Researcher: The target is an ACP phosphodiesterase from Alteromonadaceae: MGTANLNYLAHIQLAHHSGTSKLGNFLGDFVKGYDLSRFPVSIQQGIELHRAIDSYTDNHPITADLRRLFPPELRRMAGVIIDVYFDHLLCRQWHCYNTNVQSEVLDGFYAELAATQLSVGPRFDRVKQGLIEYRWLTDYAEIEGVIRAYQHIEQRLKGKIRFADGAATLITHRHKEMHHAFEQLYPQLQQFVVKKTTNC

The starting binder is a nanobody: QVQLQESGGGLVQPGGSLRLSCAASGLTTNKYLMSWYRQAPGKERELVATTGGSESSTQYADSVKGRFTISRDNAKNTVSLQMNSLKPEDTAVYYCNLFYVVASPDIDYWGQGTQVTVSS

Here is the predicted structure of the unmutated complex.
Amino acid sequence: MGTANLNYLAHIQLAHHSGTSKLGNFLGDFVKGYDLSRFPVSIQQGIELHRAIDSYTDNHPITADLRRLFPPELRRMAGVIIDVYFDHLLCRQWHCYNTNVQSEVLDGFYAELAATQLSVGPRFDRVKQGLIEYRWLTDYAEIEGVIRAYQHIEQRLKGKIRFADGAATLITHRHKEMHHAFEQLYPQLQQFVVKKTTNC
Amino acid sequence: QVQLQESGGGLVQPGGSLRLSCAASGLTTNKYLMSWYRQAPGKERELVATTGGSESSTQYADSVKGRFTISRDNAKNTVSLQMNSLKPEDTAVYYCNLFYVVASPDIDYWGQGTQVTVSS
């Protein structure tokens, strides 16, 4: 829970950026195990890239430096706090990282999602259904959406880990450091995925 | 804090009808899926019906298609399951489930369950 992993939107943008399957990258959060042979090759490549992105991000010095700014009481939730906030920054700074408008990239993803007949599992089915119904990947574009996400996660924890108010304060008071970390990390991620997919 | 309260279970004869209701409280968004699951003695919990609030997001298990209807009232944050033409094999504990779709990781909540018994 304390490790920073990118959220759904970042994986979709990085798939678009690298010319790999957006659906395949998305499925990296749902497909377990090494054996991917039941999936088409483009999906296999997407899942593998998703896993490489998570490993790269989790092991990156920028991620480690950012976590050290968190007060001790927020450190066990640092990964969640960073993941949601970075999706917010990606929404707000989309034009800095992509030549296509956001709606075009996401419409392509939703089209793949709606068309797929892949059998992945009940968690994927529920997330797919919710995404098609509510198209919520851009809910984090506003800071209020980020704060609501923290509050929902805290409610799931039934008050055992009280972090949402502290997280809201942290992203306000440390926004410059959060922005700087994102602005240094994300271009490196974009370079990483292009190099990974062109070098095979 | 999200809480789910089921009601409407009971004893009914084969061919009869029951209507289950589930009231949700503590919600901070209307972006959720609501579902009914059931678990018969000695069996695994299975999906019965799910809805996001639109016709295209509504799905039913094959065993209940044509007999059960799920509906949702967003103003009251309730979901109902109309169960018609009940059979003894529909006997189970029925559970309400709410799945938030606005956060990662995905978050769901479960009710305590309500017993449905179909017996002559």

How does it sit?

Modeller: Every structure and effect on binding here comes from computation rather than experiment. Numbering is sequential along each chain, not an antibody scheme. The binder's CDR1 and CDR2 gather around target Gln129, Glu133 and Tyr134. CDR3 lays hydrophobic side chains against target Val127, Trp136 and His152, while its Asp106 and Asp108 pair with target Arg123 and Arg126. Each step is compared with the reference, the best design so far.

Researcher: What does Y32K in CDR1 do?

Modeller: Predicted binding is reduced. Lysine keeps tyrosine's backbone hydrogen bond to target Tyr134, so the contacts don't explain the drop.

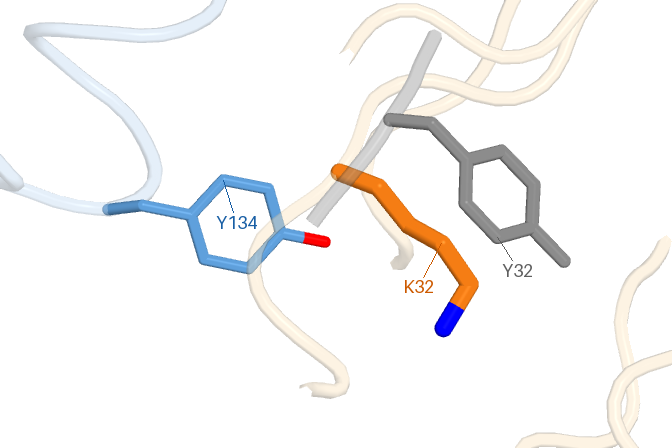
Y32K beside target Tyr134, with the old side chain gray, the new one orange and target residues blue. The close-ups each come from a single predicted structure, whose polar contacts are dashed; the description keeps to bonds found in a majority of the models.

Researcher: And D106K in CDR3?

Modeller: It ranks far lower. Aspartate forms a salt bridge with target Arg123 and touches Val127; with lysine, the binder has no reliable placement. Facing arginine with another positive charge is the likely problem.

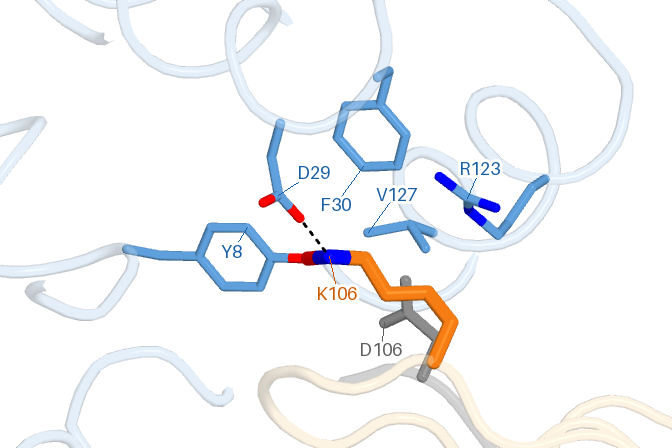
D106K with target Arg123 and Val127.

Researcher: What about S104R, in the same loop?

Modeller: Predicted binding is essentially unchanged. Serine only grazes the target, whereas arginine meets target Asn7 and Tyr8 and hydrogen-bonds to the Leu6 backbone, without evident benefit.

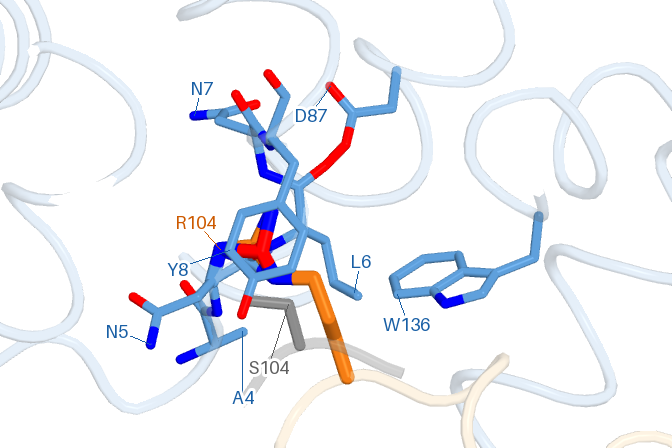
S104R near target Leu6, Asn7 and Tyr8.

Researcher: And D108E, further along CDR3?

Modeller: It ranks about the same. Either acid forms the salt bridge with target Arg126, suggesting that charge matters more here than length.

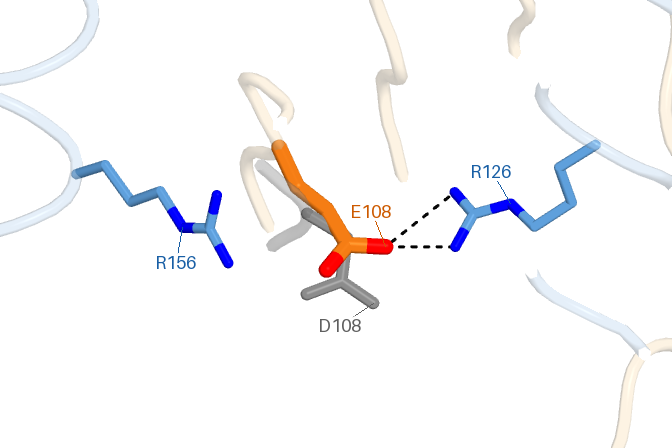
D108E with target Arg126 and Arg156.

Researcher: Suppose K31N and Y32S in CDR1 come with V102P in CDR3.

Modeller: A far weaker binder is expected, and its position is uncertain. Asparagine cannot keep Lys31's salt bridge to target Asp139, and proline might disturb Val102's backbone hydrogen bond to target Tyr140. No single substitution can be blamed.

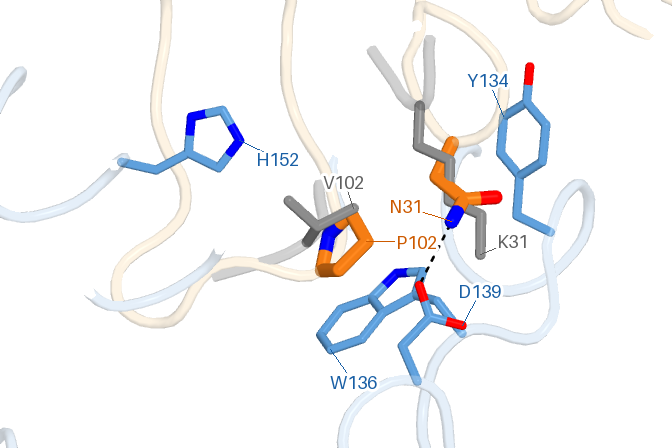
V102P and K31N with target Tyr134, Trp136, Asp139 and His152.

Researcher: How does T51H in CDR2 fare?

Modeller: Predicted binding is improved, and this becomes the reference. Threonine brushes target Gln129, and histidine makes no lasting contact, so the effect is probably indirect. Binder Ser54 gains a backbone hydrogen bond to target Glu133, and binder Pro105 settles against target Ile153 and Arg156.

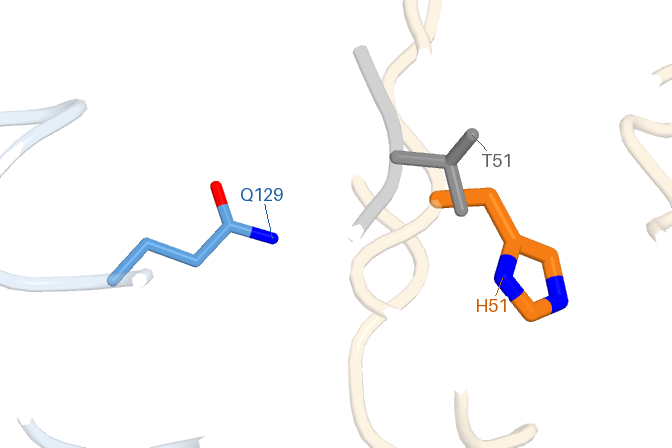
T51H near target Gln129.

Researcher: With His51 in place, what does S104R do?

Modeller: The ranking hardly moves, so serine stays. Arginine reaches target Leu6 and Tyr8 again and now forms a salt bridge with Asp29. The cost of stripping water from those charges may offset the gain.

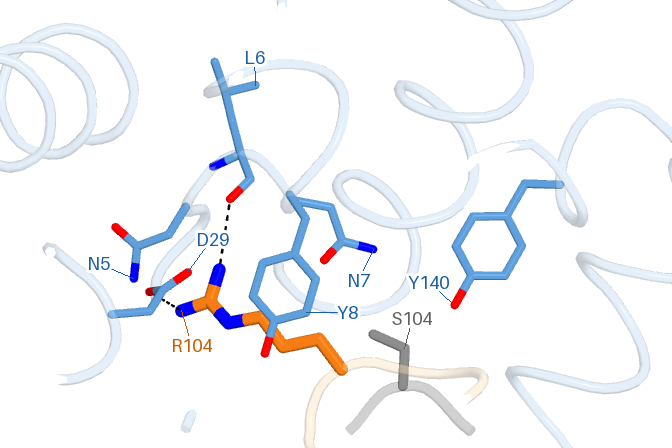
S104R with target Leu6, Tyr8 and Asp29.

Researcher: What about T28S and Y32R in CDR1, plus T50H in CDR2?

Modeller: Together they are expected to hurt. Binder position 28 trades a hydrogen bond to target His152 for contact with Arg148, while Arg32 keeps the backbone bond to target Tyr134. His50 gains a hydrogen bond to target Gln129 as binder Ser57 loses its own. The effects cannot be separated.

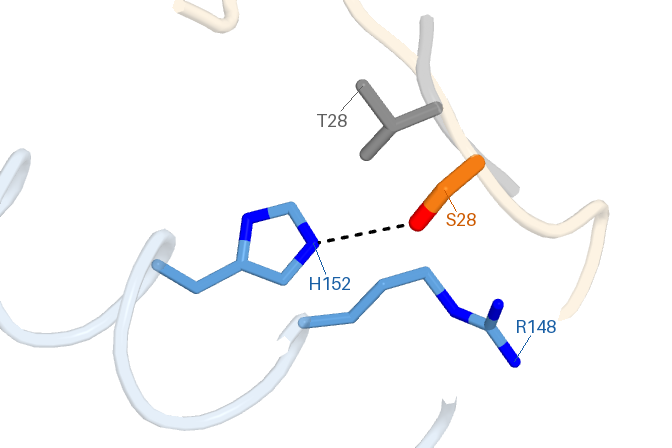
T28S with target Arg148 and His152.

Researcher: And V101L in CDR3?

Modeller: Predicted binding is greatly reduced. Leucine still touches target Gly130 and Tyr134 but loses valine's packing and backbone hydrogen bond with Trp136. The longer side chain probably fits poorly and shifts the loop.

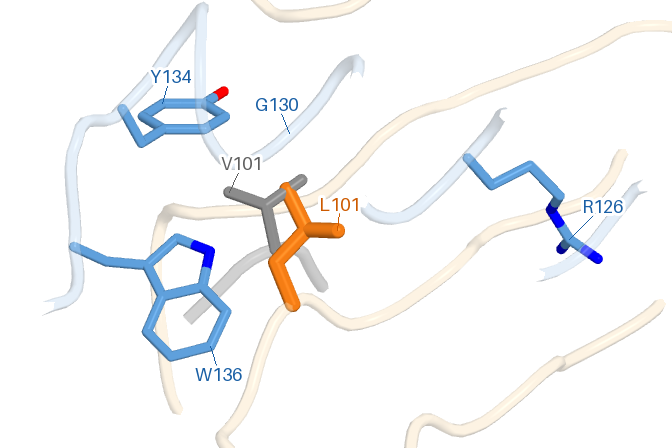
V101L among target Gly130, Tyr134 and Trp136.

Researcher: What happens next door with Y100Q?

Modeller: No real change is predicted. Tyrosine rests against target His152, whereas glutamine only skims His152 and Gln155, so the ring seems dispensable. The reference keeps tyrosine.

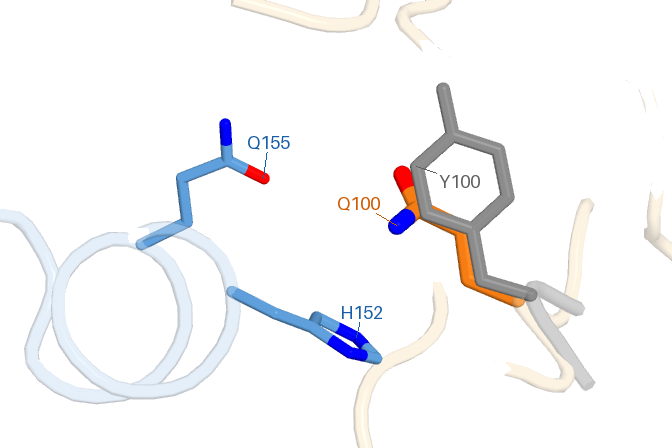
Y100Q with target His152 and Gln155.

Researcher: And N30S in CDR1?

Modeller: This step ranks lower. Both residues scarcely reach target Tyr134, but binder Ser54 loses its hydrogen bonds to target Glu133, and binder Val101 leaves target Gly130. Other contacts form, so an indirect cost is only a guess.

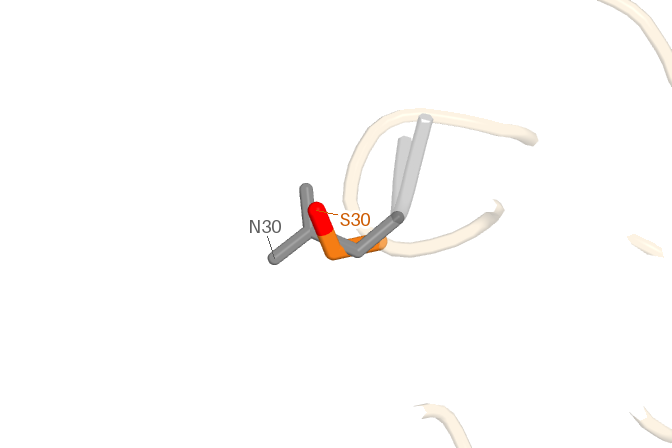
N30S, with no target residue close enough to draw.

Researcher: What do Y100Q, S104R and P105I do together in CDR3?

Modeller: Predicted binding is greatly improved, and all three enter the reference. Where serine hardly made contact, Arg104 forms salt bridges with target Asp29 and Asp54, and hydrogen bonds with His11, His50 and the backbone of Asn5 and Leu6. Such acidic, polar surroundings suit arginine. Gln100 hydrogen-bonds to target His152 and lies against Trp136, while Ile105 keeps proline's contacts with target Ile153 and Arg156. Binder Val101 gives up its backbone bond to target Trp136.

Y100Q and S104R are each neutral alone. Replacing the rigid proline may let the loop seat the arginine, but P105I is never isolated, so the credit belongs to the combination.

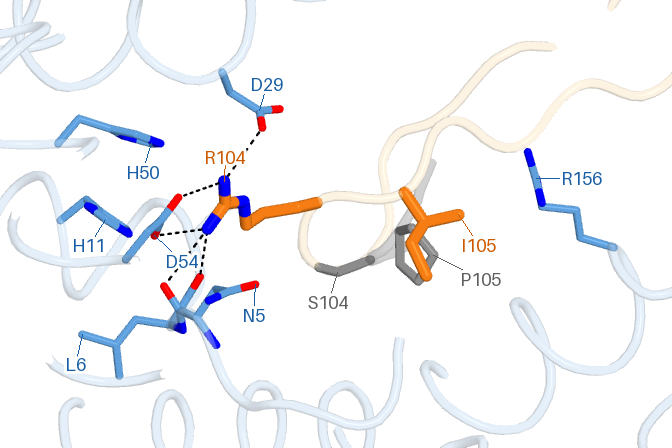
S104R and P105I with target Asp29, His50, Asp54 and Arg156, the old binder laid onto the new pose.

Researcher: What does T28S do by itself on this reference?

Modeller: Predicted binding stays about level, and threonine remains. Serine keeps the hydrogen bond to target His152, so threonine's methyl group seems to add little.

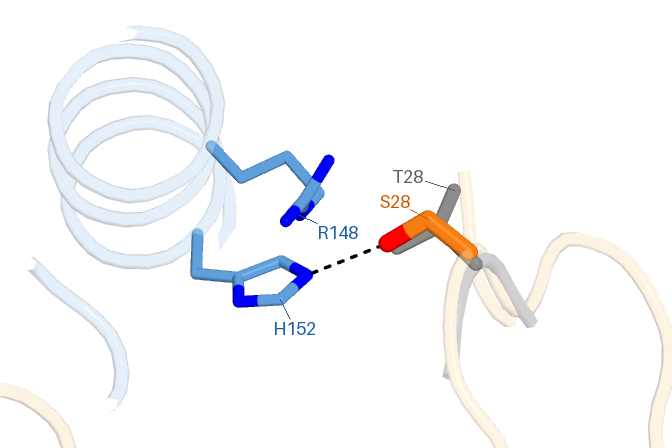
T28S beside target Arg148 and His152.

Researcher: And F99V in CDR3?

Modeller: It is expected to hurt badly. Phenylalanine spans target Arg126, Val127 and Trp136, while valine reaches only Arg126. Binder Lys31 also loses its hold on target Trp136. The large ring apparently fills space that valine cannot.

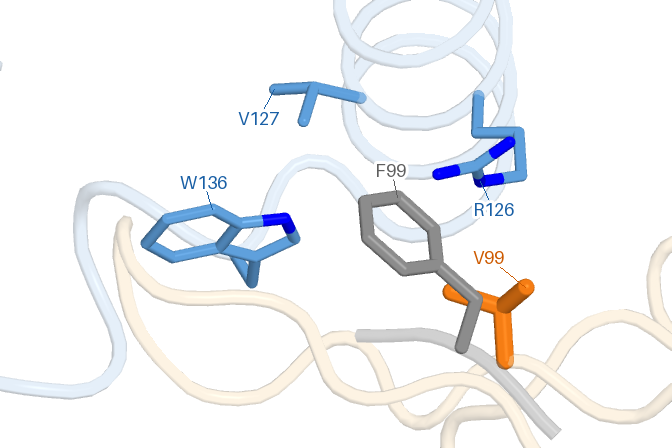
F99V with target Arg126, Val127 and Trp136.

Researcher: How about K31I and L33H in CDR1, with A103S in CDR3?

Modeller: That design ranks far lower. Ile31 loses lysine's salt bridge to target Asp139 and its contacts with Trp136. His33 keeps target Gln129 but loses leucine's contacts with Arg126 and Gly130. Ser103 adds a hydrogen bond to target Asn7. The CDR1 losses plausibly dominate, though no substitution is isolated.

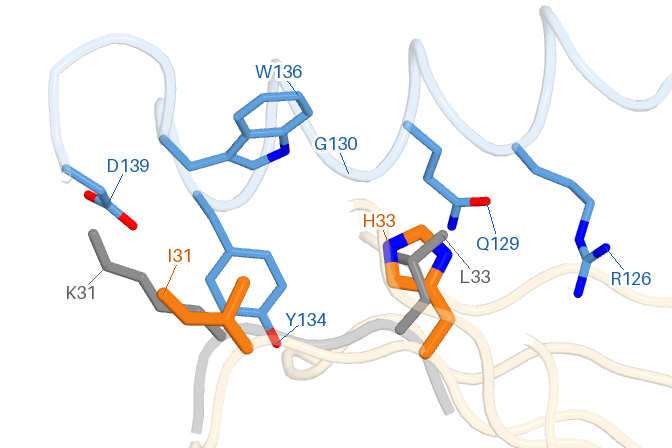
L33H and K31I with target Arg126, Gln129, Trp136 and Asp139.

Researcher: Which design is best overall?

Modeller: The one carrying T51H, Y100Q, S104R and P105I. It has a confidently predicted interface and is expected to be a far stronger binder than the start: QVQLQESGGGLVQPGGSLRLSCAASGLTTNKYLMSWYRQAPGKERELVATHGGSESSTQYADSVKGRFTISRDNAKNTVSLQMNSLKPEDTAVYYCNLFQVVARIDIDYWGQGTQVTVSS

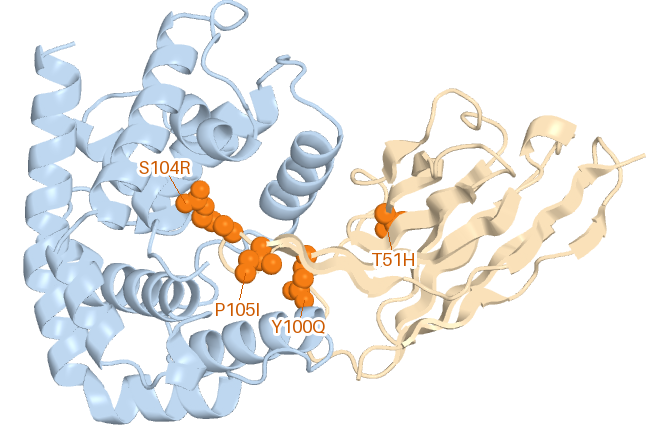
The final complex, with the target pale blue, the binder pale orange and side chains that differ from the start as orange spheres.

Researcher: So what does this target want from a binder?

Modeller: The predictions favor an interface carried largely by CDR3. Its hydrophobic center has a large aromatic at 99 and a compact valine at 101, against target Val127 and Trp136. Around it, charges match: acids at binder 106 and 108 face target Arg123 and Arg126, and binder Arg104 reaches target Asp29 and Asp54, a benefit seen only alongside Gln100 and Ile105. In the other loops, His51 is favored, apparently indirectly, and combined substitutions suggest keeping the charged Lys31 and hydrophobic Leu33.

The predictions tolerate serine at binder 28 and glutamate at 108. They argue against reversing the charge at 106, shrinking 99 or lengthening 101, and against assuming that binder Asn30 and Tyr32 are free to change because their side chains make little contact.